# Covering a greasy sheet with a polar rim: worked problems on a glyoxalase

The target is a glyoxalase from a Rhodospirillaceae bacterium. The chosen site poses a mixed chemical problem: strands display aromatic and aliphatic side chains that favor burial away from water, but polar and charged groups lie among them and along the neighboring loops. A binder has to cover the first kind without stranding the second. Every structure and binding verdict here is computed; none is measured.

Target: MIGFASVGVKNLDDAGKFYDELLSIIGVKLMWKNDRARMYGLEKDQGTLCLILPYDKENASPGNGSMVAILADSIEKVNALHKKSLEIGALNEGDPGERSDGFYASYIRDLDRNKICFYCRP

Starting binder, the first parent: SREEELRELSRELSGLSAPGLLAAAEEIFEEGEPEEMRVAIRVLLARIREGGVTEEQKDEMYSLIADIMIKLNQ

Predicted structure:
């Protein structure tokens, strides 16, 4: 279980607009920000996603092989997250669908090419 | 074992006052191992969500979490 995760971004304002709109679908809110980071979370969940502005902005690239997984409550929420992400500029990396053992997931690349998985266990 | 050491660290940090936790987490940020830094982040986040800290303390905790996460990403 991921308790917290981070993704590197080139521009906190642009990435913030993306994640503000996307994460609102599952009620995740901006908890705190400064000039180097934005932290999103749920009041009842200890999971935290942090957008970070790396020391060298020119090297804000996806982690090698890293993927952030975002748990949703239902298949409908996974589908909604996937659809919304593409509408606001994400790249499709895998349509929503059944995986093994009731695992349902989809995959995108955010504005900075970070790989994001939306999933649920229905 | 290392896992038990990290659980003990978590318990020790969780028992500190907000100023004590901030001081201990700052030491871990500067000199700790990555696994210890992750424990510090988890305890700081839990303290913020638990409540009972001032707005200034909450801001300091978030700022330290951000610094640790940036260091861990490098």
């Amino acid at each position: 279980m991921i308790g917290f995760a981070s993704v590197g971004v080139k521009n906190l304002d642009d990435a913030g607009k993306f994640y503000d709109e996307l994460l609102s679908i599952i009620g995740v809110k901006l908890m705190w920000k400064n000039d180097r980071a934005r932290m999103y979370g749920l009041e009842k969940d200890q999971g935290t996603l942090c957008l970070i502005l790396p020391y060298d902005k020119e090297n804000a690239s996806p982690g090698n092989g890293s993927m952030v997984a975002i748990l949703a409550d239902s298949i409908e929420k996974v589908n909604a997250l996937h659809k919304k992400s593409l509408e606001i500029g994400a790249l499709n990396e895998g349509d929503p669908g059944e995986r093994s053992d009731g695992f349902y997931a989809s995959y995108i690349r955010d504005l900075d090419r970070n790989k994001i998985c939306f999933y649920c266990r229905p | 074992s290392r896992e038990e050491e990290l659980r003990e660290l978590s318990r020790e940090l969780s028992g500190l006052s907000a100023p004590g936790l901030l001081a201990a987490a700052e030491e871990i940020f500067e000199e700790g191992e990555p696994e210890e830094m992750r424990v510090a982040i988890r305890v700081l986040l839990a303290r913020i969500r638990e409540g009972g800290v001032t707005e200034e303390q909450k801001d300091e905790m978030y700022s330290l979490i951000a610094d640790i996460m940036i260091k861990l990403n490098q």

The binder is a small helical protein of 74 residues. Its helices 3 and 4 face the target. Each mutant below is made from the current parent and replaces it only if it is predicted to bind better.

1. Q: Helix 3 of the binder carries Ala46 and Arg49, and helix 4 carries Ser63 and Ile70. What does p.Ala46His/Arg49Leu/Ser63Phe/Ile70Val do?

A: It is predicted to be severely damaging. In the parent, the Arg49 side chain hydrogen-bonds to target Thr48 and to the backbone of target Asp45, Gln46 and Gly47. Ser63 rests against target Trp32, Ile70 touches target Arg36 and Ile52, and Ala46 has no steady contact. The model places none of the four new side chains reliably. Leucine cannot replace arginine's charge or hydrogen bonds, which may contribute, but the swaps are not separated.

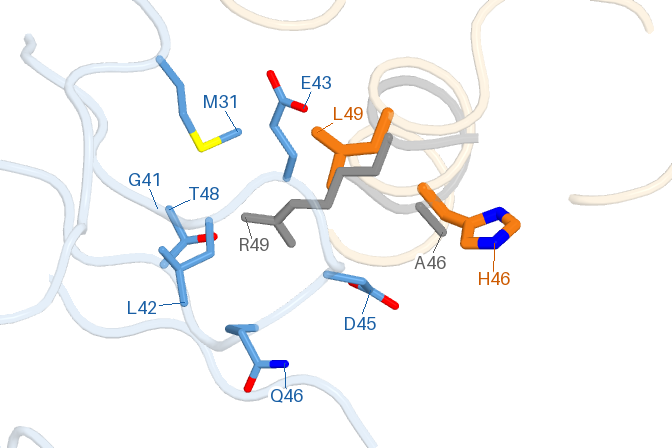
Close-up of p.Arg49Leu and p.Ala46His with target residues Met31, Gly41, Leu42, Glu43, Asp45, Gln46 and Thr48; the old side chain is gray, the new one orange and the target blue. Each close-up shows one of several predicted models, with close polar atoms joined by dashes; a bond that most other predictions lack is treated as absent in the text.

2. Q: Three swaps fall on helix 3 and one on helix 4 in p.Ile41Met/Arg42Ile/Arg49Tyr/Tyr62Ile. How does this mutant fare?

A: It is expected to be a far weaker binder. The parent's Ile41 sits on target Phe4, with Arg42 only grazing the same ring, while Tyr62 covers target Met31, Trp32 and Met39. Arg49 makes the hydrogen bonds described above. None of the replacements settles into a dependable position. The loss of arginine's charge and of tyrosine's aromatic ring are both plausible causes, and this mutant cannot tell them apart.

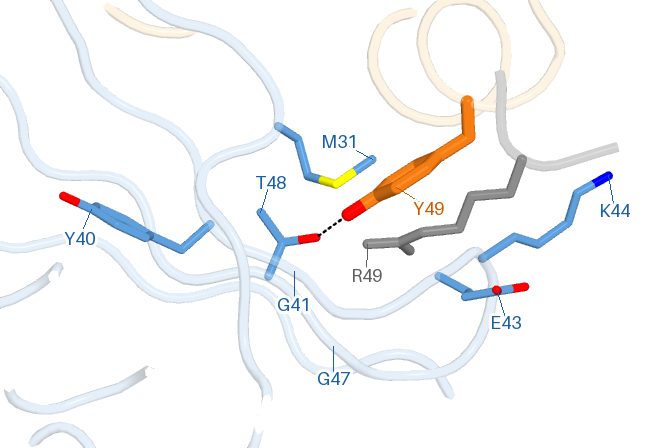
Close-up of p.Arg49Tyr with target residues Met31, Tyr40, Gly41, Glu43, Lys44, Gly47 and Thr48.

3. Q: Glu35 lies on helix 3 of the binder. What follows from p.Glu35Asp, which keeps the acid but shortens it?

A: The swap is predicted to be tolerated, with binding about the same. Neither Glu35 nor Asp35 has a steady contact with the target. The charge is also conserved, so little change is a reasonable result.

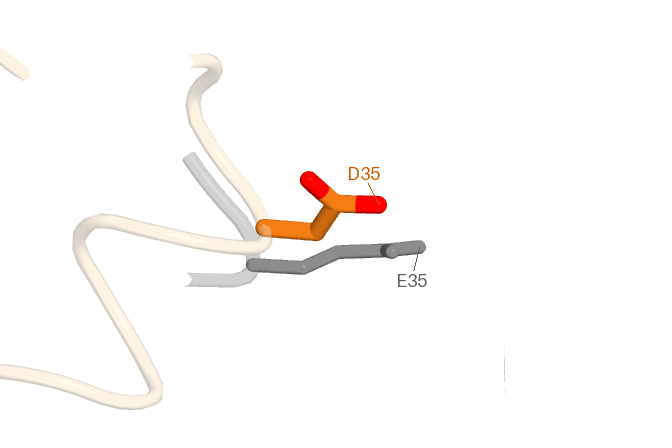
Close-up of p.Glu35Asp, with no target residue close enough to be drawn.

4. Q: Does the interface accept p.Ile41Val/Arg49Ala/Tyr62Leu/Ala66Leu, with two swaps on helix 3 and two on helix 4?

A: Predicted binding is greatly reduced. The parent places Ile41 on target Phe4, Tyr62 on target Met31, Trp32 and Met39, and Ala66 on target Trp32, with Arg49 hydrogen-bonded to the target. The model is unsure where all four new side chains go. Alanine is too short and nonpolar to do arginine's work, a likely part of the problem, though the other three swaps may share the blame.

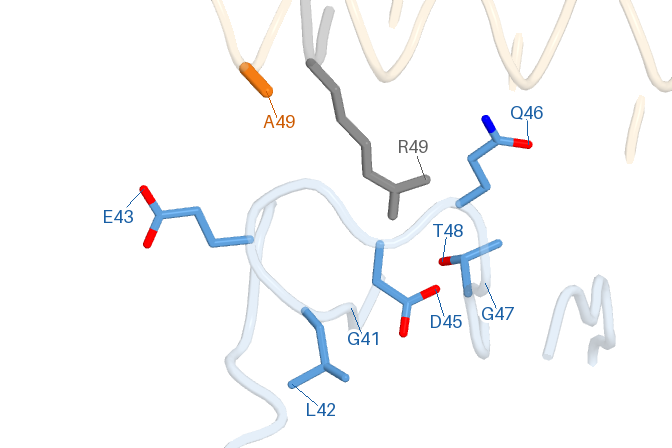
Close-up of p.Arg49Ala with target residues Gly41, Leu42, Glu43, Asp45, Gln46, Gly47 and Thr48.

5. Q: On helix 1, p.Arg7Glu reverses a charge. Does the target notice?

A: Predicted binding is essentially unchanged. Residue 7 has no steady target contact as arginine or as glutamate, so the reversed charge probably lies too far from the site to matter much.

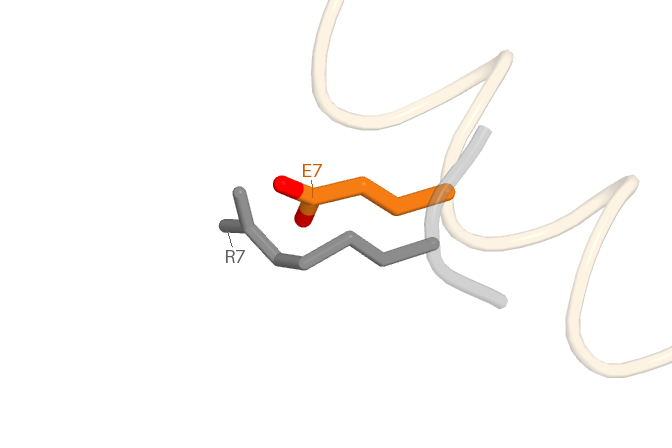
Close-up of p.Arg7Glu, with no target residue close enough to be drawn.

6. Q: What does p.Arg42Lys do on helix 3, where one positive side chain replaces another?

A: It is predicted to be tolerated, neither helping nor hurting noticeably. Arg42 only grazes target Phe4, whereas Lys42 rests on it more firmly. The charge is the same, and the small gain in contact apparently counts for little.

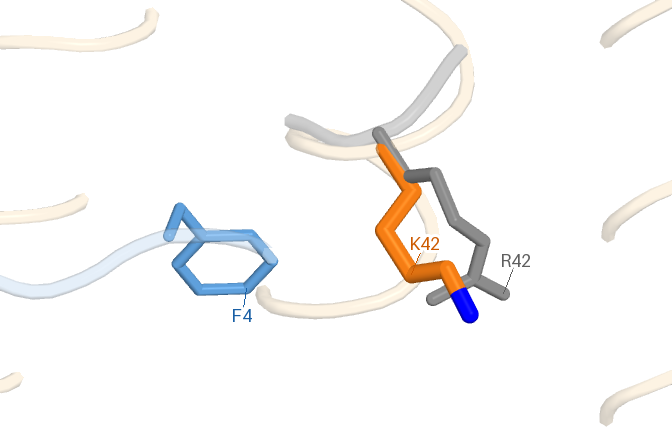
Close-up of p.Arg42Lys with target residue Phe4.

7. Q: How does the target receive p.Ile41Thr/Leu45Ser/Ser63Asn/Ala66Ile, which makes helix 3 more polar and alters two positions on helix 4?

A: This mutant is a much poorer predicted binder. In the parent, Ile41 and Leu45 both cover target Phe4, while Ser63 and Ala66 lie against target Trp32. Confidence in the placement of all four replacements is lost. Threonine and serine offer an aromatic ring less greasy surface, which may weaken the helix 3 side, but the helix 4 swaps could matter as well.

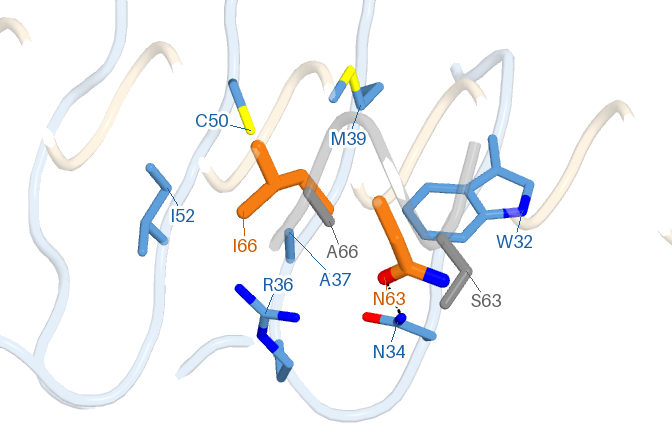
Close-up of p.Ala66Ile and p.Ser63Asn with target residues Trp32, Asn34, Arg36, Ala37, Met39, Cys50 and Ile52.

8. Q: What is the effect of p.Leu45Ser/Arg49Leu/Asp59Trp/Ile65Val, split evenly between helices 3 and 4?

A: It is predicted to bind far more weakly. The parent's Leu45 covers target Phe4, Arg49 hydrogen-bonds around target Thr48, Asp59 hydrogen-bonds to target Trp32, and Ile65 touches target Met39. No new side chain has a trustworthy position. Two swaps replace charged, hydrogen-bonding residues with bulkier or greasier ones, a plausible but unproven cause.

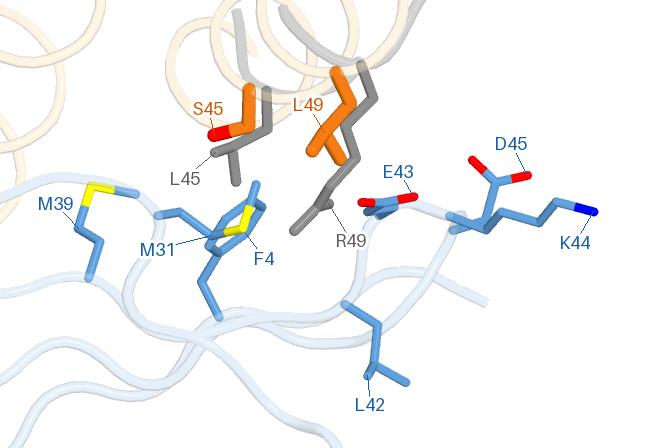
Close-up of p.Arg49Leu and p.Leu45Ser with target residues Phe4, Met31, Met39, Leu42, Glu43, Lys44 and Asp45.

9. Q: Three swaps on helices 1 and 2 join one on helix 3 in p.Leu6Asp/Glu12Arg/Glu26Arg/Arg42Asn. What is the result?

A: The mutant is predicted to be advantageous and becomes the new parent. Residues 6, 12 and 26 have no steady target contact before or after. At position 42, arginine's glancing touch on target Phe4 gives way to asparagine resting on target Ile2 and Phe4. A shorter, uncharged side chain may suit these greasy neighbors better, but the gain cannot be assigned to any one swap.

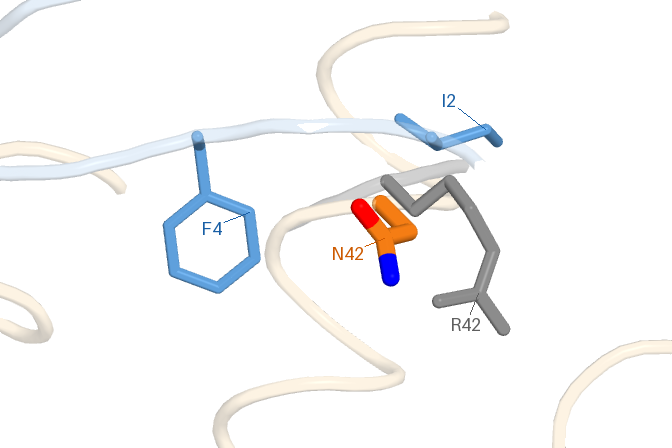
Close-up of p.Arg42Asn with target residues Ile2 and Phe4.

10. Q: In this new parent, what does p.Leu45Pro do to helix 3?

A: It is predicted to be damaging. Leu45 lightly touches target Phe4 and Thr48; Pro45 lies on Phe4 but loses Thr48. Elsewhere, binder Met69 gains target Ser6 and binder Arg38 loses Phe4. Since much of the contact survives, the cost may come from proline's poor fit within a helix.

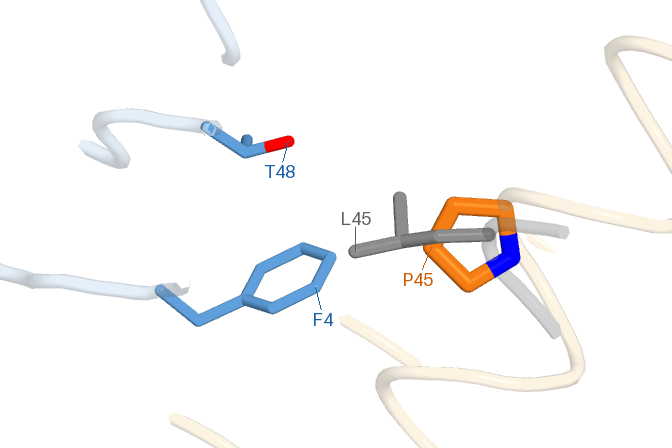
Close-up of p.Leu45Pro with target residues Phe4 and Thr48.

11. Q: Ile65 is on helix 4. What happens when p.Ile65Ala trims it?

A: Predicted binding is improved, and this mutant becomes the parent. Ile65 touches target Met39, and Ala65 has no steady contact. In its place, binder Met69 reaches Met39 and binder Asp67 forms a salt bridge with target Arg36, although Arg38 loses Phe4. The smaller side chain may let its neighbors engage the target more fully.

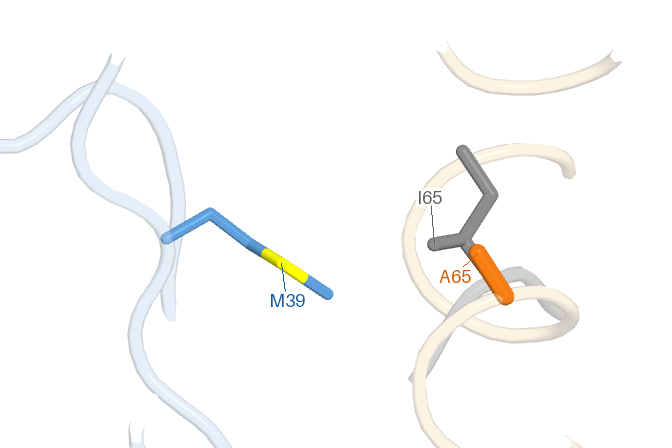
Close-up of p.Ile65Ala with target residue Met39.

12. Q: How does helix 4 fare with p.Tyr62Arg, a positive charge in place of an aromatic ring?

A: The swap is predicted to be highly damaging. Tyr62 covers target Trp32 and Met39, but Arg62 keeps only Trp32. Binder Asp59 loses its hydrogen bond to Trp32, and Ser63 loses contact with the same residue; Leu45's new touch on Met39 does not compensate. A charged side chain is probably a poor substitute for an aromatic one on this greasy patch.

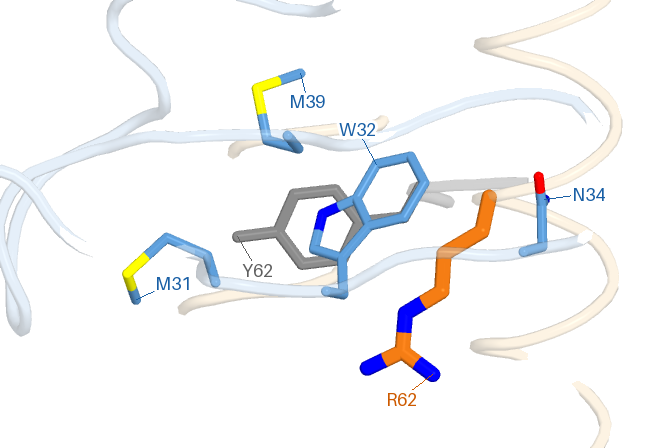
Close-up of p.Tyr62Arg with target residues Met31, Trp32, Asn34 and Met39.

13. Q: One swap on helix 3 and three on helix 4 make up p.Asn42Asp/Tyr62Phe/Ala66Ile/Asp67Glu. Is the larger nonpolar surface useful?

A: This mutant is a poorer predicted binder, despite many new contacts. Phe62 spreads over target Trp32, Lys33, Asn34, Ala37, Arg38 and Met39, Ile66 reaches target Ala37 and Ile52, and Asp42 stays on Phe4. Yet the binder shifts: Glu67 hydrogen-bonds to target Tyr55 instead of pairing with Arg36, Ser63 leaves Trp32, and Met69 leaves Met39. The lost charge pairing may contribute, but the contacts do not settle which swap is to blame.

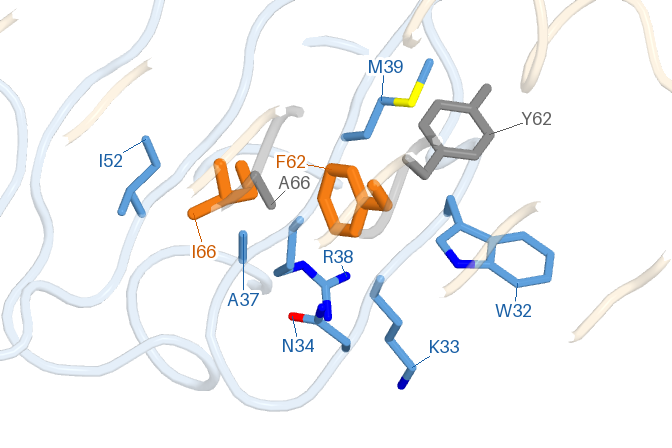
Close-up of p.Tyr62Phe and p.Ala66Ile with target residues Trp32, Lys33, Asn34, Ala37, Arg38, Met39 and Ile52.

14. Q: What comes of p.Leu45Ile/Ala46Ile/Arg49Lys/Ile70Met, a set of fairly conservative swaps on helices 3 and 4?

A: It is expected to be a far weaker binder. Ile45 keeps target Thr48 but loses Phe4, and residue 46 makes only slight contact either way. Lys49 actually gains partners, including backbone hydrogen bonds at target Asp45, Gln46 and Gly47, and Met70 keeps target Arg36, Ile52 and Tyr55. Losing Phe4 may hurt, but the contacts do not account for so large a drop.

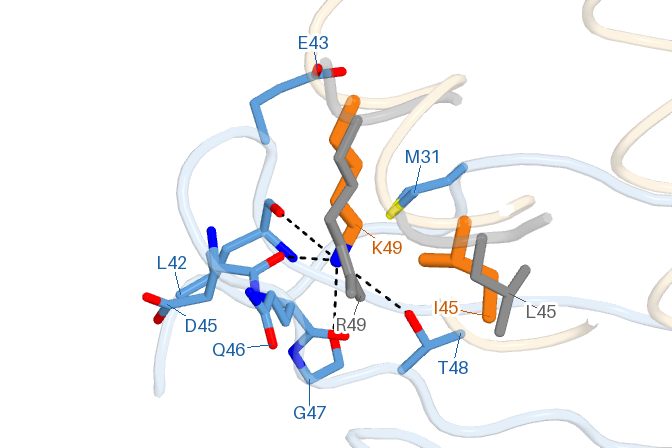
Close-up of p.Arg49Lys and p.Leu45Ile with target residues Met31, Leu42, Glu43, Asp45, Gln46, Gly47 and Thr48.

15. Q: Can the parent absorb p.Ile41Met/Asn42Arg/Asp59Ser/Ile70Met, two swaps on each of helices 3 and 4?

A: Predicted binding is sharply reduced. Met41 and Arg42 remain on target Phe4, but Ser59 loses the hydrogen bond to Trp32 and Met70 loses Tyr55. The binder also shifts, costing Asp67 its salt bridge with Arg36 and Met69 its contacts with Phe4 and Met39. Arg49 gains contacts near target Leu42 and Asp45. The lost polar links are a plausible cause, shared among swaps that cannot be separated.

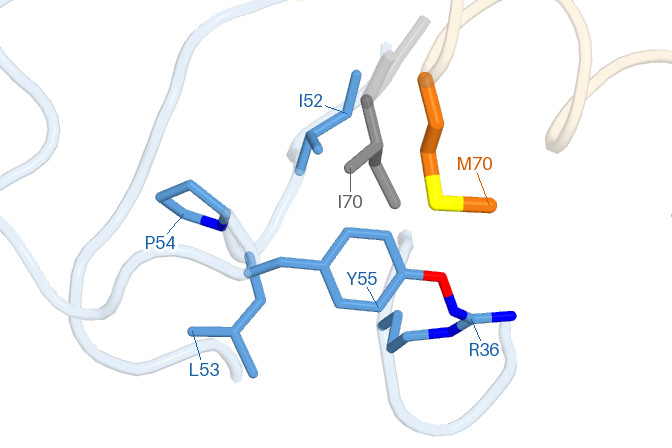
Close-up of p.Ile70Met with target residues Arg36, Ile52, Leu53, Pro54 and Tyr55.

16. Q: Helix 3 receives one greasy residue for another in p.Ile41Leu. Does the exchange matter?

A: Yes, the mutant is predicted to bind more weakly. Both Ile41 and Leu41 rest on target Phe4, so the contacts do not explain the loss. The two side chains match in size and polarity but differ in shape, which may be what counts.

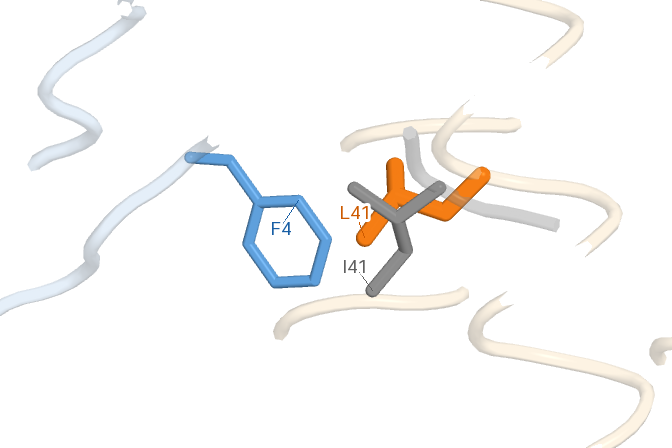
Close-up of p.Ile41Leu with target residue Phe4.

The best design is therefore the mutant from problem 11, carrying p.Leu6Asp/Glu12Arg/Glu26Arg/Arg42Asn/Ile65Ala relative to the start. It is predicted to be a far better binder than the starting design.

Final design: SREEEDRELSRRLSGLSAPGLLAAAREIFEEGEPEEMRVAINVLLARIREGGVTEEQKDEMYSLAADIMIKLNQ

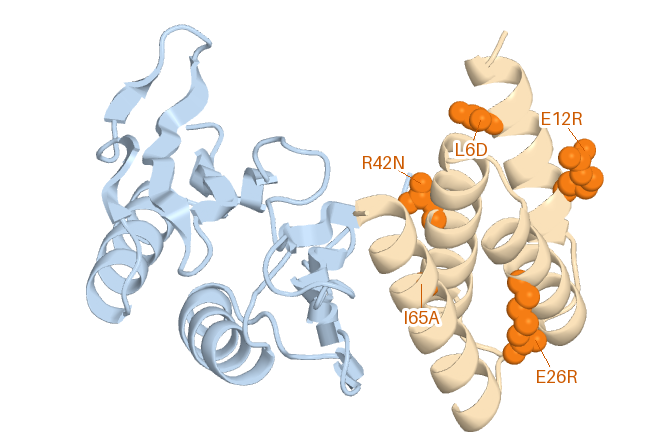
The whole final complex, with the target pale blue, the binder pale orange and the side chains that differ from the start shown as orange spheres.

**What this target wants from a binder**

The predictions favor two helices with distinct duties. On helix 3, Ile41 and Leu45 supply greasy cover for target Phe4. Even leucine at 41 and proline at 45 are predicted to cost binding when tested alone. Asn42 joins them on Phe4; lysine does no better than the original arginine there, and asparagine's benefit is seen only alongside other swaps. Arg49 is best kept for its hydrogen bond to Thr48, since every mutant that replaces it fares much worse, though always in company.

On helix 4, position 62 calls for an aromatic side chain over Trp32 and Met39. Arginine alone is strongly disfavored, and tyrosine is the safest choice on this evidence. Position 65 favors a small residue. Asp59 and Asp67 offer polar links to Trp32 and Arg36, while Met69 and Ile70 cover the greasy strand residues between; changes at 59, 67 and 70 appear only in losing combinations, so their separate worth remains uncertain.

The predictions advise against placing charge at 62, proline at 45, or extra bulk merely to collect contacts. Positions 7 and 35, away from the target, tolerate the modest changes tried.